# Editing a minibinder against a flatworm Replication factor C C-terminal domain-containing protein

Target, from Platyhelminthes (possibly one domain of the protein): MVTSENVFKVCDEPHPMLVKQLLDECVKGQLSAAHKILRHLWTLGYSAEDILSILFRVLKNHPMEEYIKLEFLREVGLVHLRVAEGLGTHLQLAGLVARLCKVVLPGSAV

Starting binder: QRRADRILAKVFKSIFRVAFKRGDGSDGSDEIRVRALKIVADLLSSLAGDSESARQIAWEALREAEED

Computed backbone of the complex, before any changes:
Amino acid sequence: MVTSENVFKVCDEPHPMLVKQLLDECVKGQLSAAHKILRHLWTLGYSAEDILSILFRVLKNHPMEEYIKLEFLREVGLVHLRVAEGLGTHLQLAGLVARLCKVVLPGSAV
Amino acid sequence: QRRADRILAKVFKSIFRVAFKRGDGSDGSDEIRVRALKIVADLLSSLAGDSESARQIAWEALREAEED
Repeated sequence: MVTSENVFKVCDEPHPMLVKQLLDECVKGQLSAAHKILRHLWTLGYSAEDILSILFRVLKNHPMEEYIKLEFLREVGLVHLRVAEGLGTHLQLAGLVARLCKVVLPGSAV
Repeated sequence: QRRADRILAKVFKSIFRVAFKRGDGSDGSDEIRVRALKIVADLLSSLAGDSESARQIAWEALREAEED
């Protein structure tokens, strides 16, 4: 049985380190750095769904404050669902990264 | 559709597992559980189409998280 991704392009899963770095920059609120990594993954040929699948997996195991993790899970899950429903563009990922960075840049509680 | 359901199940399960990770009634566990439920409710309200199916998926994810 031959069912590898050689039917499409030869795309291994996104390298987990790059996706982990993307998440790390989002946790730090570093929008420019996070977007740069996202575009790098894009130029390597990974689809939005591929990136989201790995991101979700990394997020599940990433140590972070529970309140922030809940918000990240919500945002990542929402975008993942939209991409699975056929709105899969890398623009959706850029919006996701911006919203994740916004989660961790609280002004004050005011 | 069916892929959307699998994604949704994973998302709800992960949210509830965060809610029960503290797991023992520590100081913040009720607040975390309330926030997790609010997030699930927000996701359910933002979904189009088969809301009964989405509610069933959330129920199953809750049960699985509590059993762990």

All structures and binding outcomes here are computed, and none has been measured.

## 1. I7T

Q: How does I7T, in the binder's first helix, compare with the starting design?

A: It underperforms in silico, so the starting design remains the incumbent, the best so far. Ile7 packs against the target's His80 and Leu81, whereas the mutant cannot be placed reliably. Threonine is probably too small and polar for this patch.

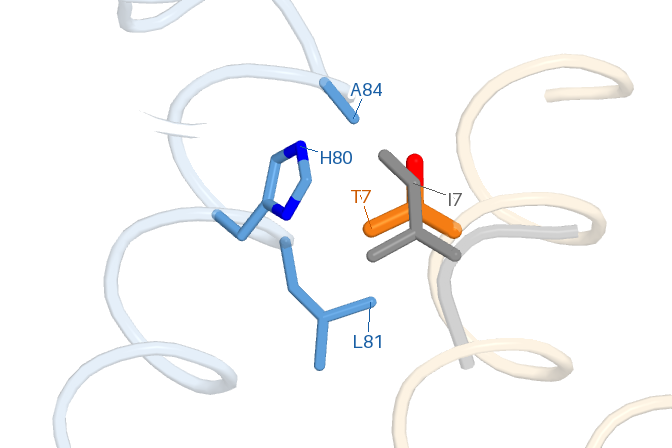
I7T beside the target's His80, Leu81 and Ala84, with the old side chain gray, the new one orange and target residues blue. Throughout, dashed lines are the polar contacts of just the one model drawn; the discussion ignores those that don't recur across predictions.

## 2. I15M

Q: What does I15M do, further along that helix?

A: It is predicted to be damaging. Ile15 rests on the target's Leu70 and Leu73, and methionine yields no dependable model of the complex. A long, flexible chain may fit these leucines less well than a branched one.

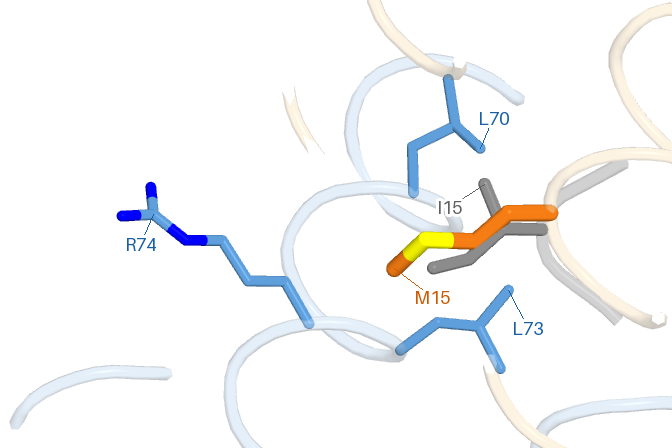
I15M with the target's Leu70, Leu73 and Arg74.

## 3. A4L, I15V, G28R

Q: How do A4L and I15V fare alongside G28R in the second helix?

A: The modelled interface improves, and this mutant becomes the incumbent. Ala4 only grazes the target's Leu81, while Leu4 packs against Leu81, Ala84 and Glu85. Val15 keeps the contacts with Leu70 and Leu73. Arg28, replacing a glycine with no steady contact, forms a salt bridge with the target's Glu65 and leans on Tyr67. The binder's Val11 loses touch with Gly77. The added contacts plausibly explain the gain, but no single edit can be credited.

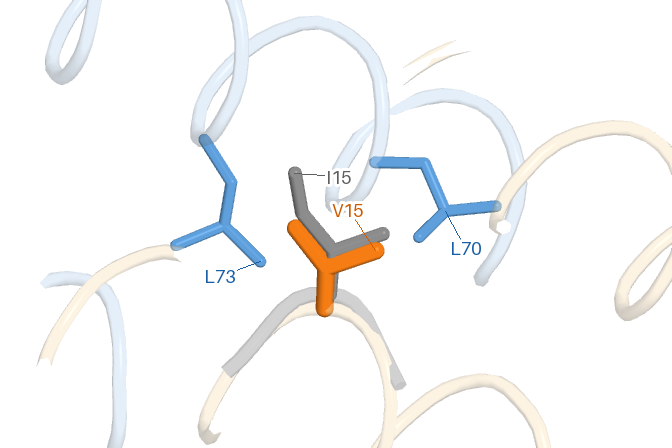
I15V with the target's Leu70 and Leu73.

## 4. V18I

Q: What follows from V18I, late in the first helix?

A: The mutant scores below the incumbent. Both side chains sit against the target's Glu66, Lys69 and Leu70, and the binder's Asp42 even gains a salt bridge with Arg74. These contacts do not explain the drop.

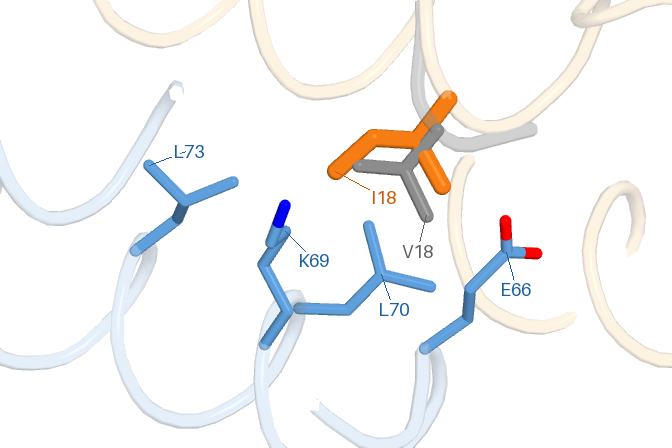
V18I with the target's Glu66, Lys69, Leu70 and Leu73.

## 5. K10V, R22T, R35Q

Q: What is the effect of K10V, R22T and R35Q together?

A: The modelled interface deteriorates. Val10 still meets the target's Phe56, but Thr22, in the loop, merely brushes Glu66, where arginine forms a salt bridge. Gln35 keeps Leu70, adds Tyr67 and escapes the like charge of Arg74, yet its salt bridge with Glu71 becomes a hydrogen bond. The binder's Arg28 and Glu31 lose contact with Tyr67, while Asp42 pairs with Arg74. Weaker charge pairing is a plausible cause.

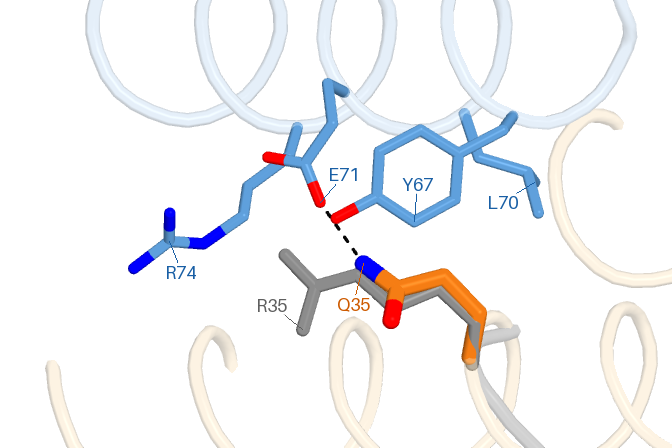
R35Q with the target's Tyr67, Leu70, Glu71 and Arg74.

## 6. R28Y

Q: How does R28Y affect the complex?

A: It is predicted to destabilize it severely, leaving no trustworthy binding pose. Arg28 pairs with the target's Glu65 and lies against Tyr67. Tyrosine offers a packing surface but no positive charge, which suggests that charge matters beside this acidic spot.

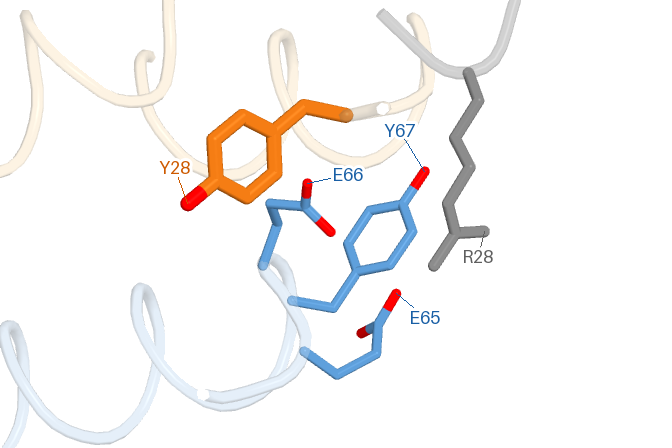
R28Y laid onto the earlier design's pose, with the target's Glu65, Glu66 and Tyr67.

## 7. R3K, V15M, I32M

Q: Where do R3K, V15M and I32M leave the design?

A: The mutant scores far below the incumbent, and its placement is uncertain. In the incumbent, Arg3 pairs with the target's Glu49, Val15 meets Leu70 and Leu73, and Ile32 meets Glu66 and Tyr67. Met15 is a suspect after mutant 2, though the other edits may contribute.

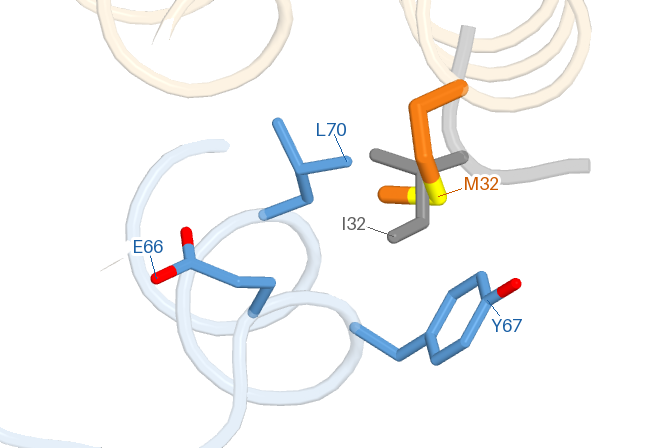
I32M with the target's Glu66, Tyr67 and Leu70.

## 8. R35L

Q: What happens with R35L, in the second helix?

A: It is predicted to be highly damaging, and no reliable complex emerges. Arg35 packs against the target's Leu70 and forms a salt bridge with Glu71, despite lying near Arg74. Leucine cannot pair with glutamate, so that link probably outweighs any repulsion from Arg74.

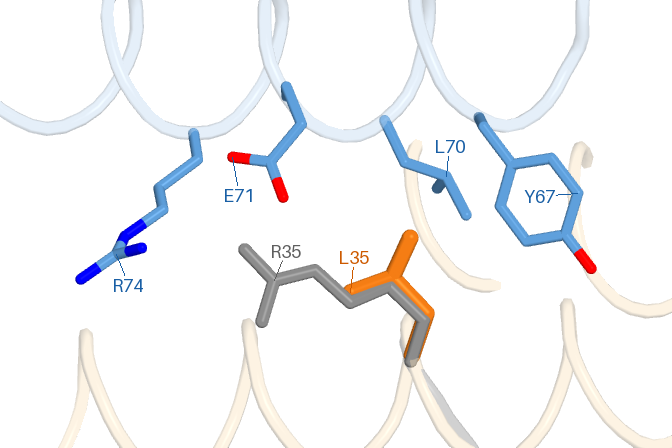
R35L with the target's Tyr67, Leu70, Glu71 and Arg74.

## 9. V18I, E31V, A48Y

Q: How does V18I do when combined with E31V and the loop edit A48Y?

A: The mutant underperforms badly in silico, without a credible pose. Valine cannot make Glu31's hydrogen bond to the target's Tyr67, and tyrosine adds bulk where Ala48 has no steady contact. V18I, facing Glu66, Lys69 and Leu70, is already unfavorable alone, but each edit's share is unknown.

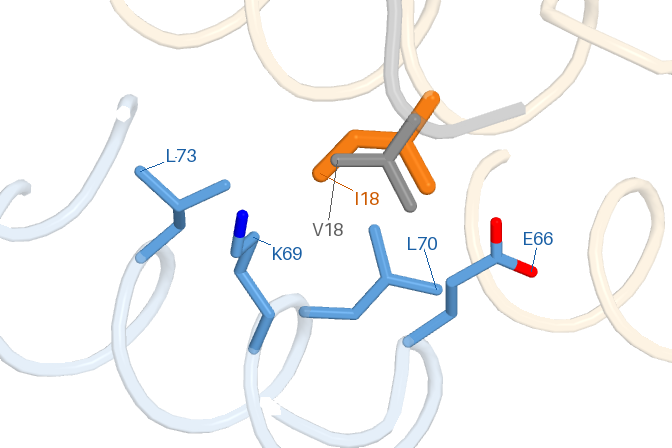
V18I with the target's Glu66, Lys69, Leu70 and Leu73.

## 10. V11Y

Q: What does V11Y do in the middle of the first helix?

A: The mutant outperforms the incumbent by a wide margin in silico and replaces it. Val11 reaches only the target's Phe56. Tyr11 keeps that contact, extends to Val76, Gly77 and His80, and hydrogen-bonds to His80. The ring probably fills space left open by Gly77's lack of a side chain. Elsewhere, the binder's Leu43 gains contact with Gly77, and Asp42 pairs with Arg74.

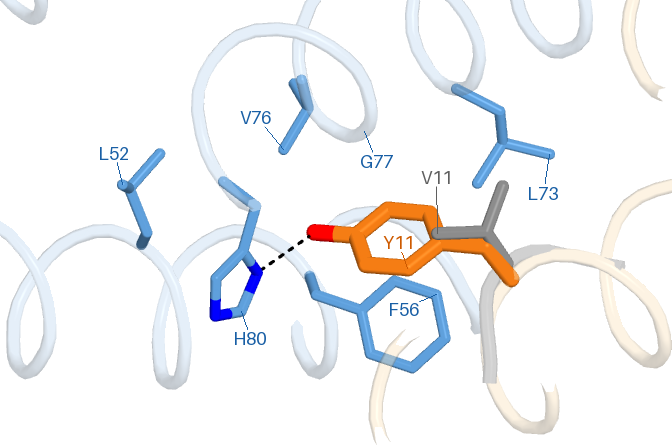
V11Y with the target's Leu52, Phe56, Leu73, Val76, Gly77 and His80.

## 11. S14A, D30E, S45P

Q: What comes of S14A together with D30E and S45P?

A: The combination is predicted to destabilize the complex. Ala14 lies against the target's Phe56 and Leu73 as serine does, and positions 30 and 45 make no steady target contact before or after. The contacts offer no explanation, but proline may disrupt the second helix.

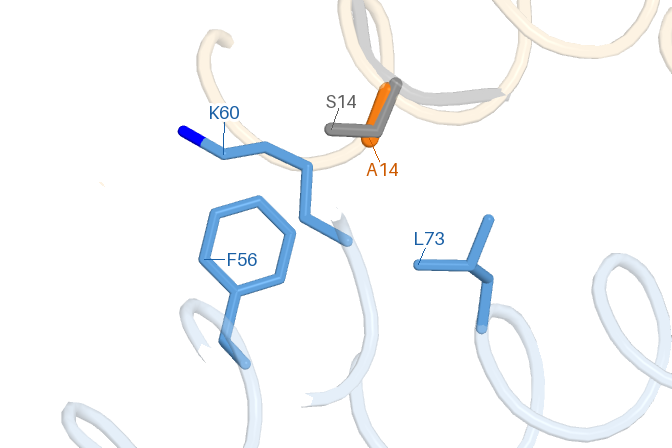
S14A with the target's Phe56, Lys60 and Leu73.

## 12. K21R

Q: How does the loop edit K21R compare?

A: It scores about level with the incumbent, which stays. Lys21 only skims the target's Glu66, and Arg21 finds no lasting partner, so there seems little at stake.

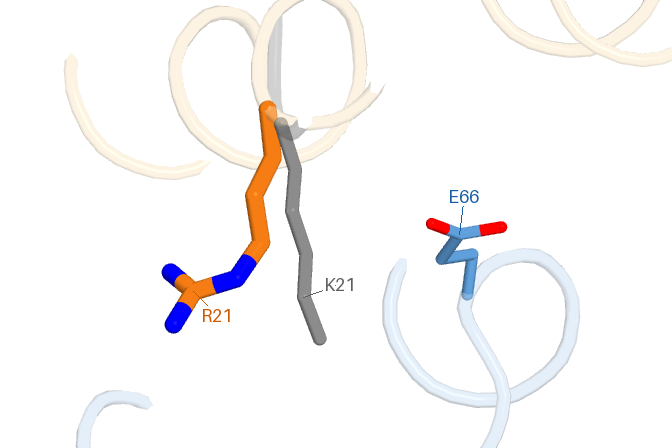
K21R with the target's Glu66.

## 13. R3Y, Y11R, I32L

Q: What results from R3Y, Y11R and I32L?

A: The modelled interface deteriorates sharply, and the binder's position becomes uncertain. The edits remove the charge that pairs with the target's Glu49, replace the ring lying across Phe56, Val76, Gly77 and His80, and reshape the side chain facing Glu66 and Tyr67. Losing Tyr11 is a likely cause, though it is not isolated here.

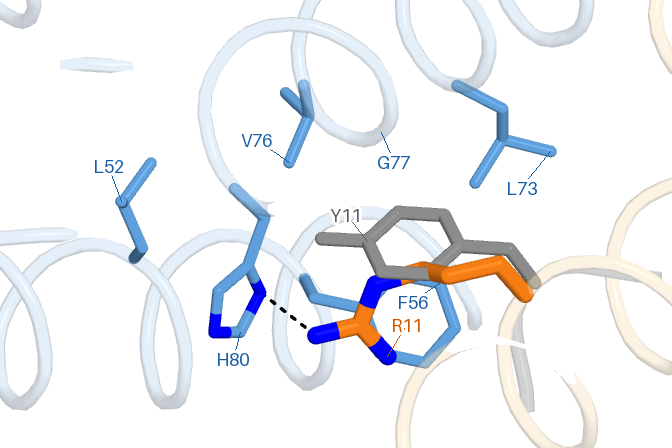
Y11R with the target's Leu52, Phe56, Leu73, Val76, Gly77 and His80.

## 14. S14A

Q: What does S14A do by itself?

A: It is predicted to be tolerated, and the incumbent stands. Either small residue packs against the target's Phe56 and Leu73, so the hydroxyl appears dispensable. This points to D30E or S45P for the decline in mutant 11.

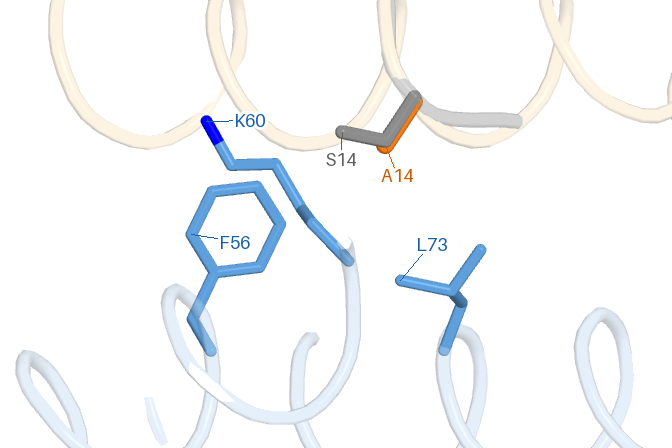
S14A with the target's Phe56, Lys60 and Leu73.

## 15. L4Q

Q: How does L4Q fare near the binder's N-terminus?

A: The modelled interface is essentially unchanged, and Leu4 stays. Leucine packs against the target's Leu81, Ala84 and Glu85. Glutamine keeps Leu81 and hydrogen-bonds to Glu85, which may offset the lost packing.

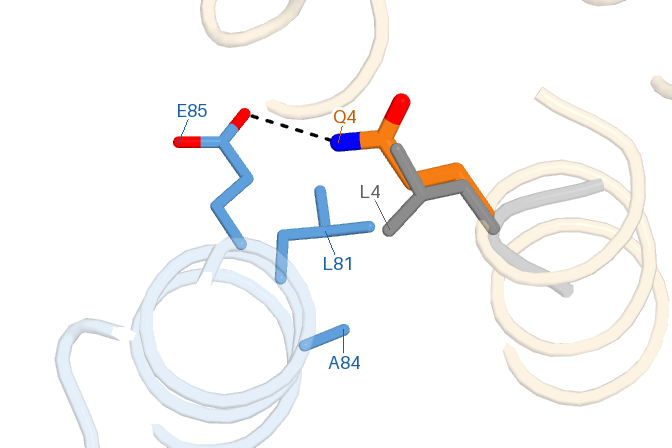
L4Q with the target's Leu81, Ala84 and Glu85.

## 16. R3Q

Q: What is the outcome of R3Q?

A: The mutant roughly matches the incumbent in silico and is not kept. Arg3's salt bridge with the target's Glu49 gives way to glancing contact with Glu49 and Ala84, so this bridge seems to contribute little.

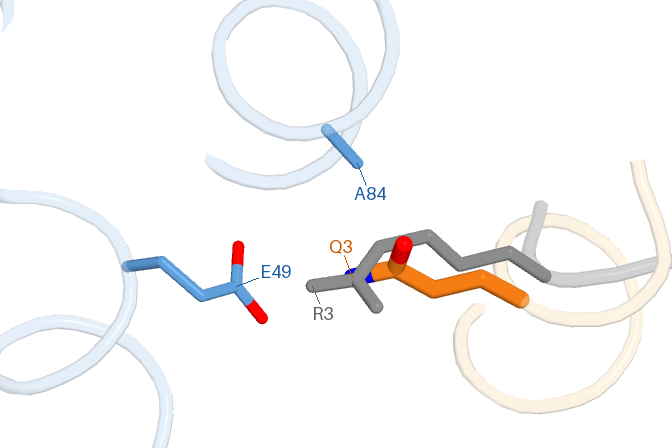
R3Q with the target's Glu49 and Ala84.

## 17. R3E, I7E, A48T

Q: How do R3E, I7E and A48T perform together?

A: They are predicted to be very damaging, with no convincing pose. Glu3 would face the like charge of the target's Glu49, and Glu7 puts a charge where isoleucine packs against His80. Either could be costly, while Ala48 has only a faint contact with Glu85 to lose.

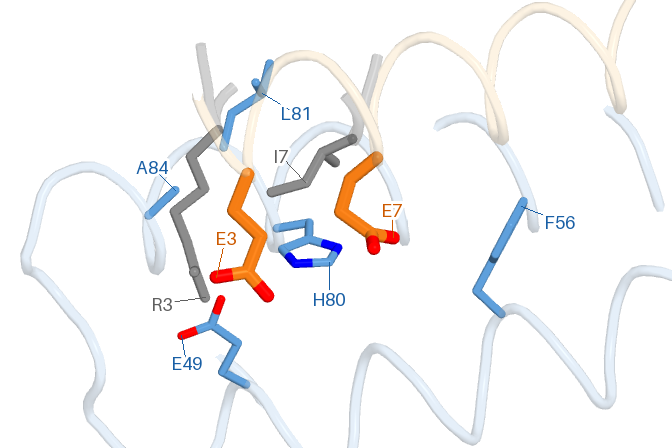
I7E and R3E with the target's Glu49, Phe56, His80, Leu81 and Ala84.

## 18. K21R, E31R, S46A

Q: What happens when K21R accompanies E31R and S46A?

A: The trio is predicted to be advantageous and is carried forward. Arg21 trades a slight touch on the target's Glu66 for proximity to the like-charged Lys69. Arg31 grazes Tyr67, whereas Glu31 by now has no steady contact. Ala46 brushes Leu78 and Leu81 as serine does, and also Glu85. These faint contacts do not explain the gain. Alanine may favor the helix, and Arg31 may suit the acidic surface nearby.

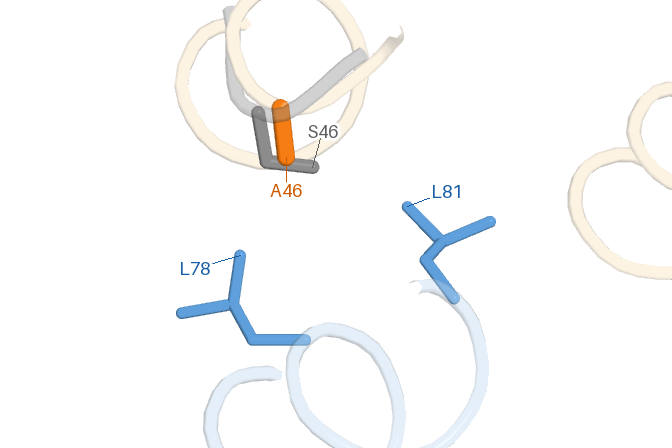
S46A with the target's Leu78 and Leu81.

## What this target wants

Mutant 18 is the best design overall, carrying A4L, V11Y, I15V, K21R, G28R, E31R and S46A. It scores far above the start, with a confidently predicted interface.

Final binder: QRRLDRILAKYFKSVFRVAFRRGDGSDRSDRIRVRALKIVADLLSALAGDSESARQIAWEALREAEED

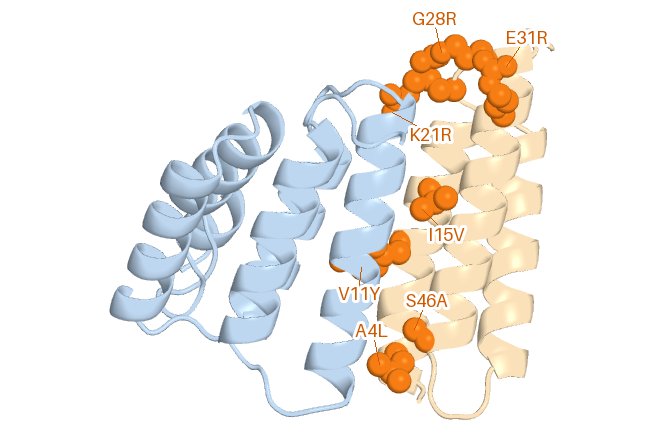
The whole final complex, with the target pale blue, the binder pale orange and side chains that differ from the start as orange spheres.

The predictions favor a largely nonpolar center. Tyrosine at binder position 11, spanning the target's Phe56 to His80 patch, is the clearest single gain. Around it, they favor isoleucine at 7, a compact branched residue at 15 and valine at 18, while serine or alanine serves at 14. The binder's Leu8, Ala36, Ile39 and Leu43 extend the packing over the target's Leu70, Leu78 and Leu81, though none is tested by an edit.

For the target's acidic stretch of Glu65, Glu66 and Glu71, the predictions favor arginine at binder positions 28 and 35, and less certainly at 22. Positions 3 and 4 each accept glutamine. They disfavor threonine at 7, methionine at 15, isoleucine at 18, tyrosine at 28 and leucine at 35. Acidic residues at 3 and 7 and proline at 45 are also suspect, though only from combined edits.